Client: The target is a DNA-binding protein from Nitrospirota: MTDNLKIRTAVIFAFFLLLSPFSSAYAESDIKEGYDENTEITIKGTVTEIIHVKRGPVILRVKTSGKSYTVVTAPHRYLSGEAITFNTDSLMEITGSKYFGRDGNLYIIGRQIKDLTTGKTIMLRDSSCKPLWRNHRMHDRRLP

The starting nanobody, numbered sequentially along its chain, is: EVQLVESGGGLVQAGGSLRLSCVASGIGASTLFSAWYRQPPGNERDWVATIILASISYADSVKGRFTVSRDNAKNTLYLQMNSLEPEDTATYYCWDILRKIWGQGTLVTVSS

This is the structural model for those sequences.
Amino acid sequence: MTDNLKIRTAVIFAFFLLLSPFSSAYAESDIKEGYDENTEITIKGTVTEIIHVKRGPVILRVKTSGKSYTVVTAPHRYLSGEAITFNTDSLMEITGSKYFGRDGNLYIIGRQIKDLTTGKTIMLRDSSCKPLWRNHRMHDRRLP
Amino acid sequence: EVQLVESGGGLVQAGGSLRLSCVASGIGASTLFSAWYRQPPGNERDWVATIILASISYADSVKGRFTVSRDNAKNTLYLQMNSLEPEDTATYYCWDILRKIWGQGTLVTVSS
Repeated sequence: MTDNLKIRTAVIFAFFLLLSPFSSAYAESDIKEGYDENTEITIKGTVTEIIHVKRGPVILRVKTSGKSYTVVTAPHRYLSGEAITFNTDSLMEITGSKYFGRDGNLYIIGRQIKDLTTGKTIMLRDSSCKPLWRNHRMHDRRLP
Repeated sequence: EVQLVESGGGLVQAGGSLRLSCVASGIGASTLFSAWYRQPPGNERDWVATIILASISYADSVKGRFTVSRDNAKNTLYLQMNSLEPEDTATYYCWDILRKIWGQGTLVTVSS
């Protein structure tokens, strides 16, 4: 060894637990229903599964080049009123609020879906990120 | 394997309240995509409420009386039932929507 001087002391590994205040959204009165515009992401991927929830939203499984996402869209009645049908193998561009689940999975609360197969753009939330199916003036027969 | 265990059922007089719990356990267990159902004696299971991430929906028959909540730290789903009526008598089940797993159920009996 030709080194004549070492200035640095031994490296001591100190693990600091960074306290990350991740709190679950408690959305009983939340008009955005958990949408967080600060986590907004756009993904492009292929629909691999469509999950129909009774009295709930249609859920998509979407595979990108490196990840799979579970995407929450809108209630079936809203989608039907907009003449929207999802198909497996469709290529989608999805913009929404990204959420990491405690189960280790990736979720998106959808705001906009562009079906790149048909060219149709589907709006799920307004510019304030509020769900479009929560319009009080639409509580008549058009959105039963 | 994931398991769901309901508790908190019992006998209560009309006008009373109960809180049900559903504990999710096992590797990958979560209450993020969950629902409450109930099965009245001699009848089919009826939907009560759904909680998907932060979005909550209720059956019309329970709106304003029942409240769903979640404790992420305990991986537990709750159903607070107020202003109970005899028609609320049923076995109550929690349901994992994505894994399609039922709990064992907890009996609620509302007497007049």

How does it sit?

Consultant: Every structure and outcome here is computed, not measured. The binder's CDR1 rests Leu32 and Phe33 against the target's Tyr107 and nearby strand residues. In CDR2, Ile52 and Leu53 cover more of that largely hydrophobic surface, while framework Trp47 lies against the target's Arg55. Edited residues are always the binder's, and their partners the target's. The best design so far is our template.

Client: In CDR2, Ile52 touches Val53, Pro57 and Val72, and Ser55 hydrogen-bonds to Glu33. Tell me what Ile52→Val with Ser55→Met does to affinity.

Consultant: It raises predicted affinity, so this mutant becomes the template. Val52 keeps Pro57 and Val72, Met55 reaches Pro57 and Trp133, and the binder's Thr50 gains a hydrogen bond to Lys54's backbone. Added nonpolar contact may outweigh the lost serine bond.

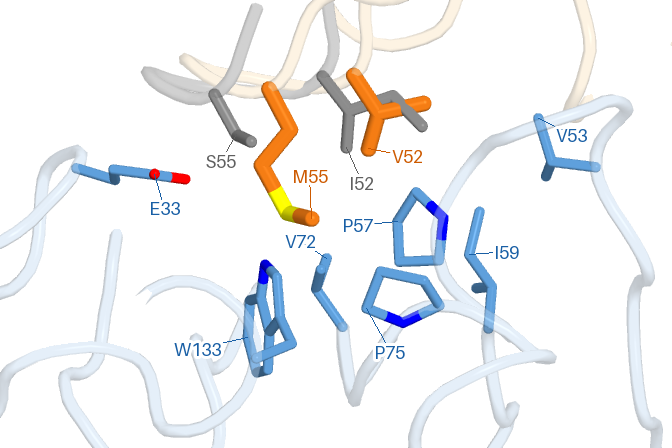
Ile52→Val and Ser55→Met near the target's Pro57, Val72 and Trp133, with old side chains gray, new ones orange and target residues blue. In every panel, a dashed line is a polar contact in that particular model; the text counts only contacts that most of the models share.

Client: Leu53 touches Val72 and Ile109, Ala54 meets Glu33, Met55 meets Pro57 and Trp133, and CDR3's Ile97 meets Val53. Is the mutant with Leu53→Tyr, Ala54→Asp, Met55→Ala and Ile97→Leu a stronger binder?

Consultant: No, it is predicted to be far weaker, with no reliable placement on the target. Aspartate might repel Glu33 and alanine forfeit methionine's reach, but neither effect is isolated.

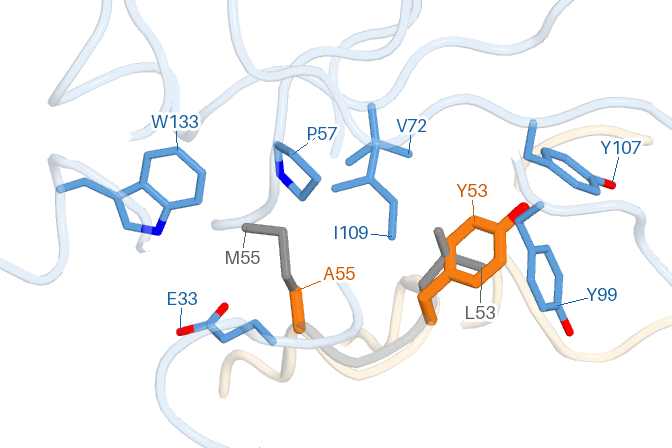
Leu53→Tyr and Met55→Ala, overlaid on the template's pose, near the target's Pro57, Val72 and Ile109.

Client: Gly28 grazes Asp103, and Phe33 lies against Ile59, Thr70, Val72 and Tyr107. Could Gly28→Ala and Phe33→Tyr, plus Met55→Arg and Ile97→Glu, cost some grip?

Consultant: Yes, the modelled grip loosens greatly, and no trustworthy pose emerges. Three nonpolar contact residues gain polar or charged groups, which are probably costly to bury.

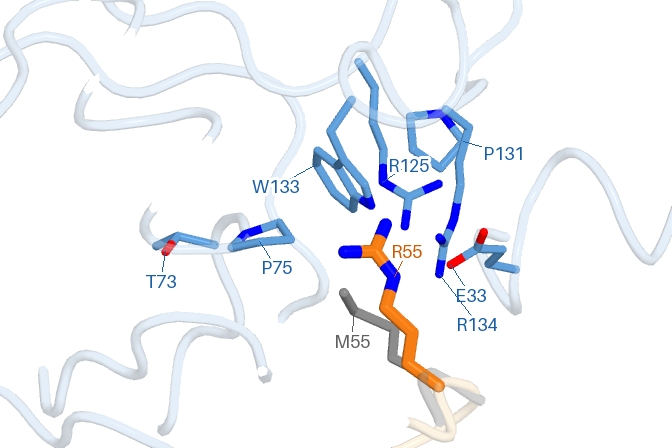
Met55→Arg, overlaid on the template's pose, near the target's Glu33 and Trp133.

Client: Leu32 rests on Tyr99 and Tyr107, beside Phe33's patch. What do Leu32→Ile and Phe33→Trp do to affinity?

Consultant: They lower it sharply in the prediction. Trp33 keeps the patch and hydrogen-bonds to Tyr107, but the binder shifts and Ile32 merely brushes Arg102. Leaving both tyrosines may cost more than the bond repays.

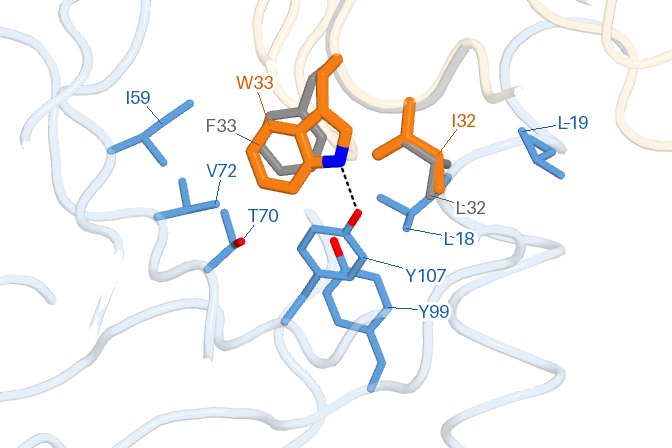
Leu32→Ile and Phe33→Trp near the target's Tyr99 and Tyr107, with the old binder overlaid on the new pose.

Client: Gly28 hardly reaches Asp103, while Val52 contacts Pro57 and Val72. Do Gly28→Asn and Val52→Ile make a stronger binder?

Consultant: No, a much weaker one is expected. Asn28 meets Arg102, Ile52 trades Val72 for Val53, and the binder's Thr50 loses its hold on Val53 and Lys54. That loss could matter, though either edit might be responsible.

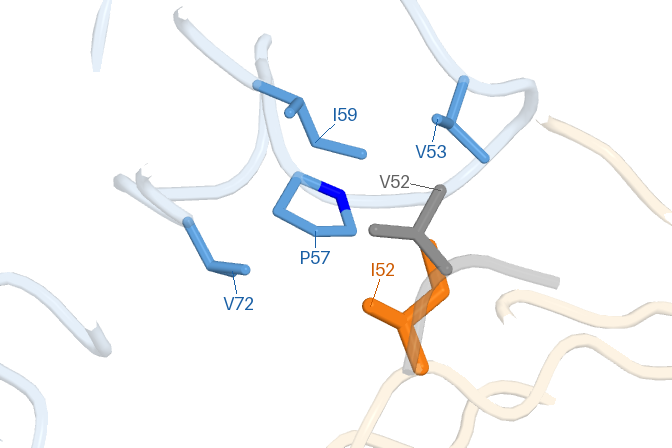
Val52→Ile among the target's Val53, Pro57 and Val72.

Client: Ser30 sits against Asp103, and CDR3's Leu98 against Thr70. Could Ser30→Leu with Leu98→Phe weaken the hold?

Consultant: Yes, the computed hold is far looser. Phe98 adds Ile51 and Ile59, but the binder's Phe33 loses Thr70, perhaps through crowding. Leu30 also puts a greasy group against charged Asp103.

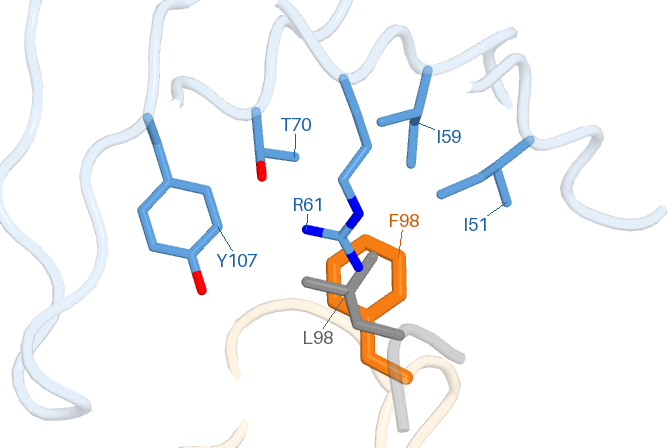
Leu98→Phe near the target's Ile51, Ile59 and Thr70.

Client: Met55 lies on Pro57 and Trp133, and Tyr58 skims Arg55. Tell me how Met55→Arg with Tyr58→His affects affinity.

Consultant: Predicted affinity falls steeply. The new arginine keeps Pro57 and forms a salt bridge with Glu33, but loses Trp133, while His58 remains peripheral. An exposed charge pair may be a poor substitute for methionine's packing.

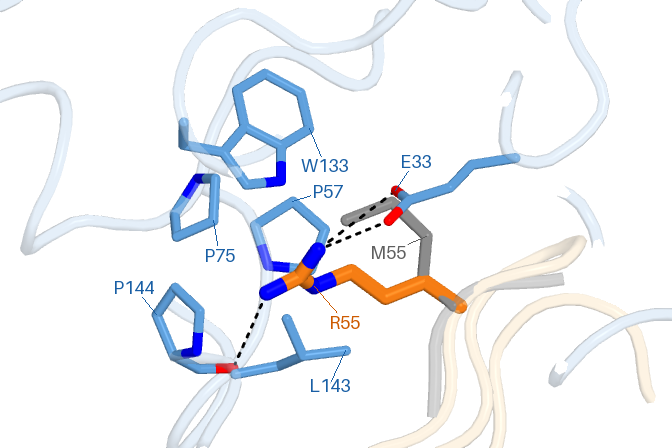
Met55→Arg near the target's Glu33, Pro57 and Trp133, with the old binder overlaid on the new pose.

Client: With Val52 on Pro57 and Val72, and Leu98 on Thr70, is a Val52→Phe, Leu98→Gln mutant stronger?

Consultant: No, it is modelled as far weaker, without a dependable pose. The ring may be too bulky for that site, and glutamine removes a nonpolar side chain.

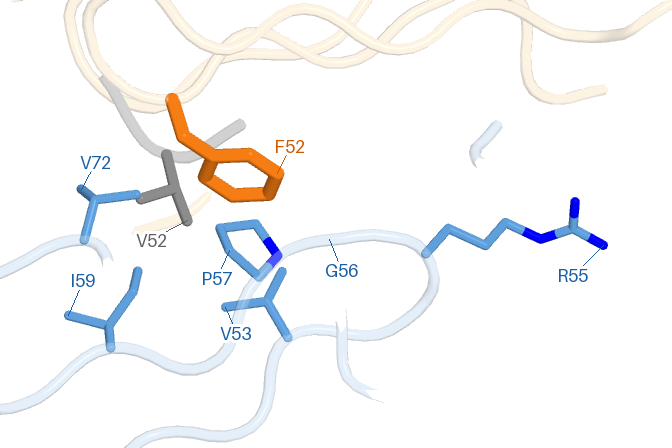
Val52→Phe near the target's Pro57, Ile59 and Val72.

Client: Phe33 covers Ile59, Thr70, Val72 and Tyr107. Ser57 hydrogen-bonds to Arg55's backbone, Tyr58 skims that arginine, and Arg99 has no steady partner. Could Phe33→Leu, Ser57→Asp, Tyr58→Trp and Arg99→Lys cost grip?

Consultant: No, the predicted grip tightens, giving a new template. Asp57 forms a salt bridge with Arg55, Trp58's backbone hydrogen-bonds to it, and Lys99 stays free. Leu33 keeps only Ile59 and Tyr107, but the binder's Val52 gains Ile59, Leu53 gains Tyr107, and Ser30 hydrogen-bonds to Asp103. Charge pairing and closer seating may both contribute.

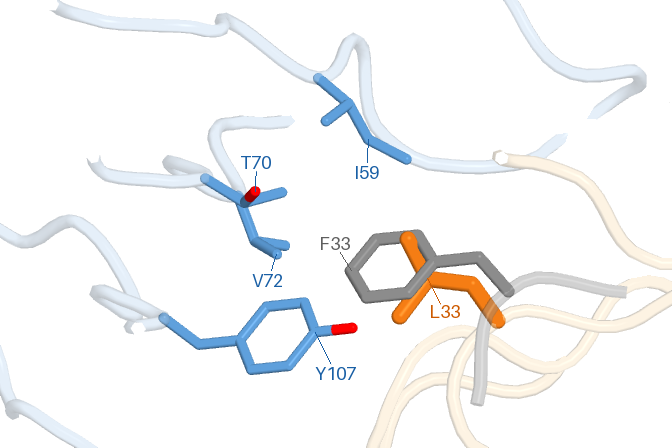
Phe33→Leu beside the target's Ile59, Thr70, Val72 and Tyr107.

Client: Leu32 contacts Tyr99 and Tyr107, Ile56 brushes Glu28 and Arg134, Asp57 pairs with Arg55, and Ile97 touches Val53. What do Leu32→Ile, Ile56→Arg, Asp57→Trp and Ile97→Leu do to affinity?

Consultant: They lower computed affinity greatly. The binder moves, Ile32 exchanges Tyr99 for Asn105, Arg56 finds no lasting partner, and Leu97 turns to Ile51. Trp57 rests on Gly56 and Pro57 but cannot replace the salt bridge, a plausible part of the loss.

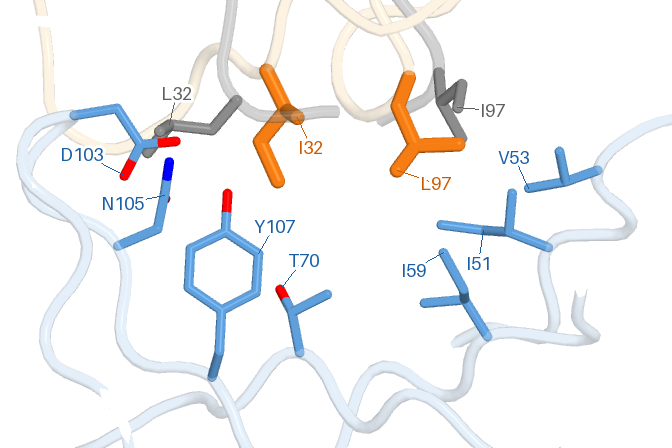
Leu32→Ile and Ile97→Leu near the target's Ile51, Asn105 and Tyr107, with the old binder overlaid on the new pose.

Client: CDR1's Ser34 has no steady contact, and Val52 touches Pro57, Ile59 and Val72. Is the Ser34→Ala, Val52→Ile mutant stronger than the template?

Consultant: Yes, it is predicted to be stronger, and both edits carry forward. Ala34 stays out of contact and Ile52 keeps the same partners, but the pose shifts. The binder's Gly28 backbone now hydrogen-bonds to Asn105, Ser30 bonds to Tyr107, and Leu53 reaches Val72. The benefit seems indirect, and since Val52→Ile fared badly alongside Gly28→Asn, its value may depend on context.

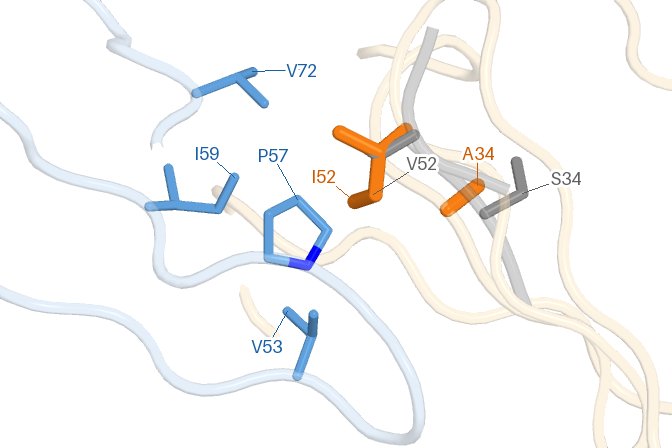
Val52→Ile and Ser34→Ala, with the target's Pro57, Ile59 and Val72.

Client: Ala29 grazes Asp103 and Asn105, and Ala54 brushes Tyr26, Glu33, Gly34 and Tyr99. Asp57 pairs with Arg55, and CDR3's Lys100 with Glu49. Could Ala29→Thr, Ala54→Gly, Asp57→Glu and Lys100→His loosen the grip?

Consultant: Yes, the modelled grip loosens. Thr29 and Gly54 offer little contact as the pose shifts. Glu57 still touches Arg55, and His100 hydrogen-bonds to Glu49 and meets Ile51, but both salt bridges vanish, which probably contributes.

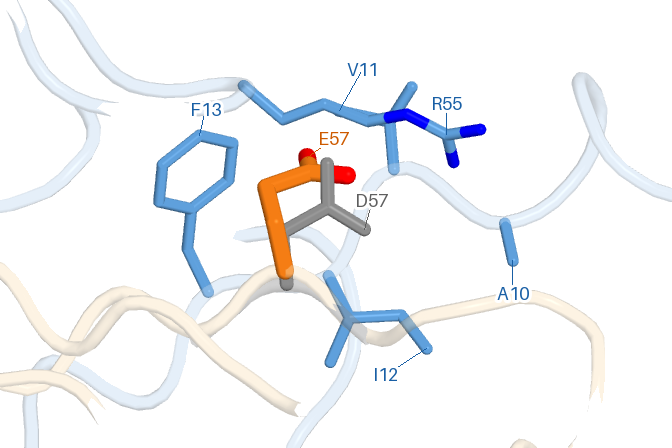
Asp57→Glu beside the target's Arg55, with the old binder overlaid on the new pose.

Client: Leu53 spans Val72, Tyr99, Tyr107 and Ile109, while Lys100 pairs with Glu49. Tell me what Leu53→Val with Lys100→Arg does to affinity.

Consultant: It lowers expected affinity drastically. Val53 in the binder retains only Tyr99 and Ile109, Arg100 scarcely reaches Glu49, and the shifted CDR1 loses its hydrogen bonds. Valine seems too short, and keeping a charge need not preserve a salt bridge.

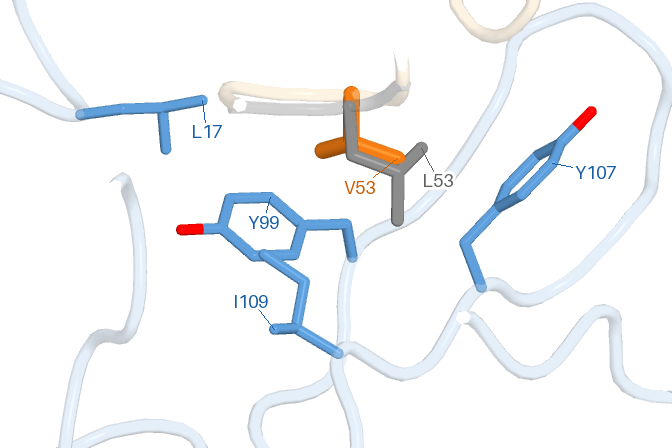
Leu53→Val near the target's Tyr99, Tyr107 and Ile109, with the old binder overlaid on the new pose.

Client: Leu33 touches Ile59 and Tyr107, and Ile52 touches Pro57, Ile59 and Val72. Do Leu33→Phe and Ile52→Asn give a stronger binder?

Consultant: No, a far weaker one in the prediction. Phe33 adds Val72, but Asn52 keeps only Pro57, and CDR1's hydrogen bonds break as the pose moves. Earlier templates tolerate Phe33, so I suspect polar asparagine on this hydrophobic patch.

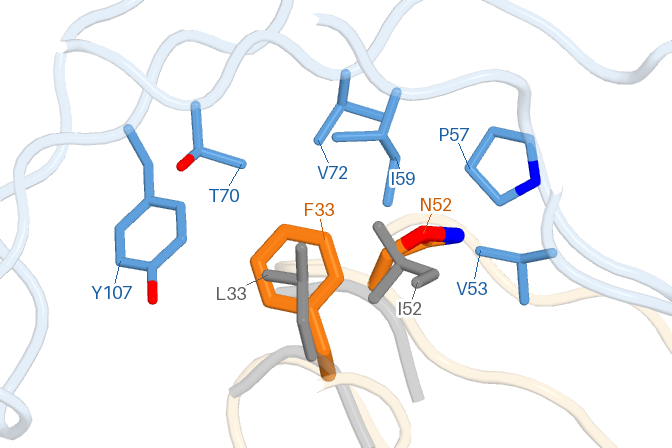
Leu33→Phe and Ile52→Asn near the target's Pro57, Ile59 and Val72.

Client: Leu33 rests on Ile59 and Tyr107, and Ala54 lightly touches the area around Gly34. Could Leu33→Gln with Ala54→Leu cost grip?

Consultant: Yes, the predicted grip slackens greatly. Gln33 loses Ile59, Leu54 presses on Gly34, and the shifted binder loses hydrogen bonds to Asn105 and Tyr107. Polarity at 33 or bulk at 54 could be responsible.

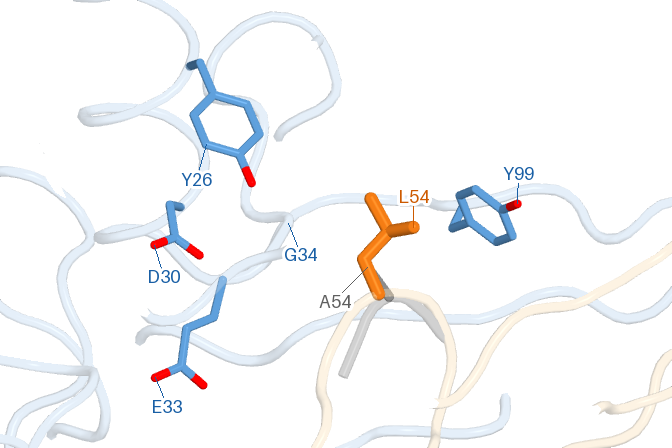
Ala54→Leu near the target's Tyr26, Glu33, Gly34 and Tyr99.

Client: Leu32 lies on Tyr99, Gly101 and Tyr107, while Leu98 skims Ile51, Arg61, Thr70 and Tyr107. What do Leu32→Ile and Leu98→Val do to affinity?

Consultant: Computed affinity drops sharply. Ile32 keeps the same partners, Val98 meets Arg61, and the binder's Leu53 loses Val72 as the pose shifts. These small changes hardly explain so large a fall. Every mutant carrying Leu32→Ile fares badly, though it never appears alone.

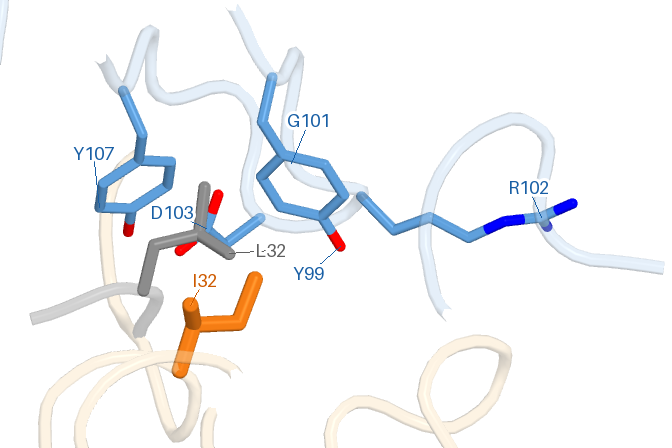
Leu32→Ile beside the target's Tyr99, Gly101 and Tyr107.

Client: Which design is best overall?

Consultant: The template completed by Ser34→Ala and Val52→Ile, which is predicted to bind far better than the start, with a confidently modelled interface. It differs by Phe33→Leu, Ser34→Ala, Ser55→Met, Ser57→Asp, Tyr58→Trp and Arg99→Lys, with position 52 back to isoleucine: EVQLVESGGGLVQAGGSLRLSCVASGIGASTLLAAWYRQPPGNERDWVATIILAMIDWADSVKGRFTVSRDNAKNTLYLQMNSLEPEDTATYYCWDILKKIWGQGTLVTVSS

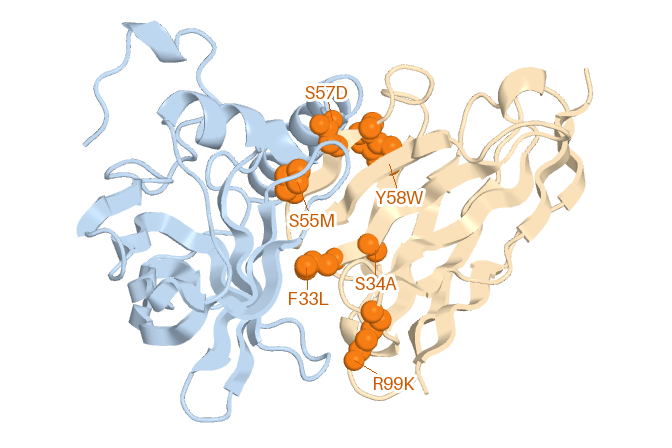
The final complex, with the target pale blue, the binder pale orange and side chains differing from the start as orange spheres.

Client: So what does this target want?

Consultant: The predictions favor a hydrophobic center, with the binder's Leu32, Leu33, Ile52 and Leu53 covering the target's Pro57, Ile59, Val72, Tyr99, Tyr107 and Ile109. Met55 on Pro57 and Ile97 on Val53 extend it. Around the rim, they favor Asp57 paired with the target's Arg55, Lys100 with Glu49, and hydrogen bonds from the binder's Gly28 backbone, Ser30 and Thr50.

They disfavor polar groups in the center, oversized rings at 33, 52 or 53, arginine at 55, and even conservative swaps of Leu32, Leu53, Asp57 or Lys100. Because the edits always come in groups, each single-position preference remains an inference.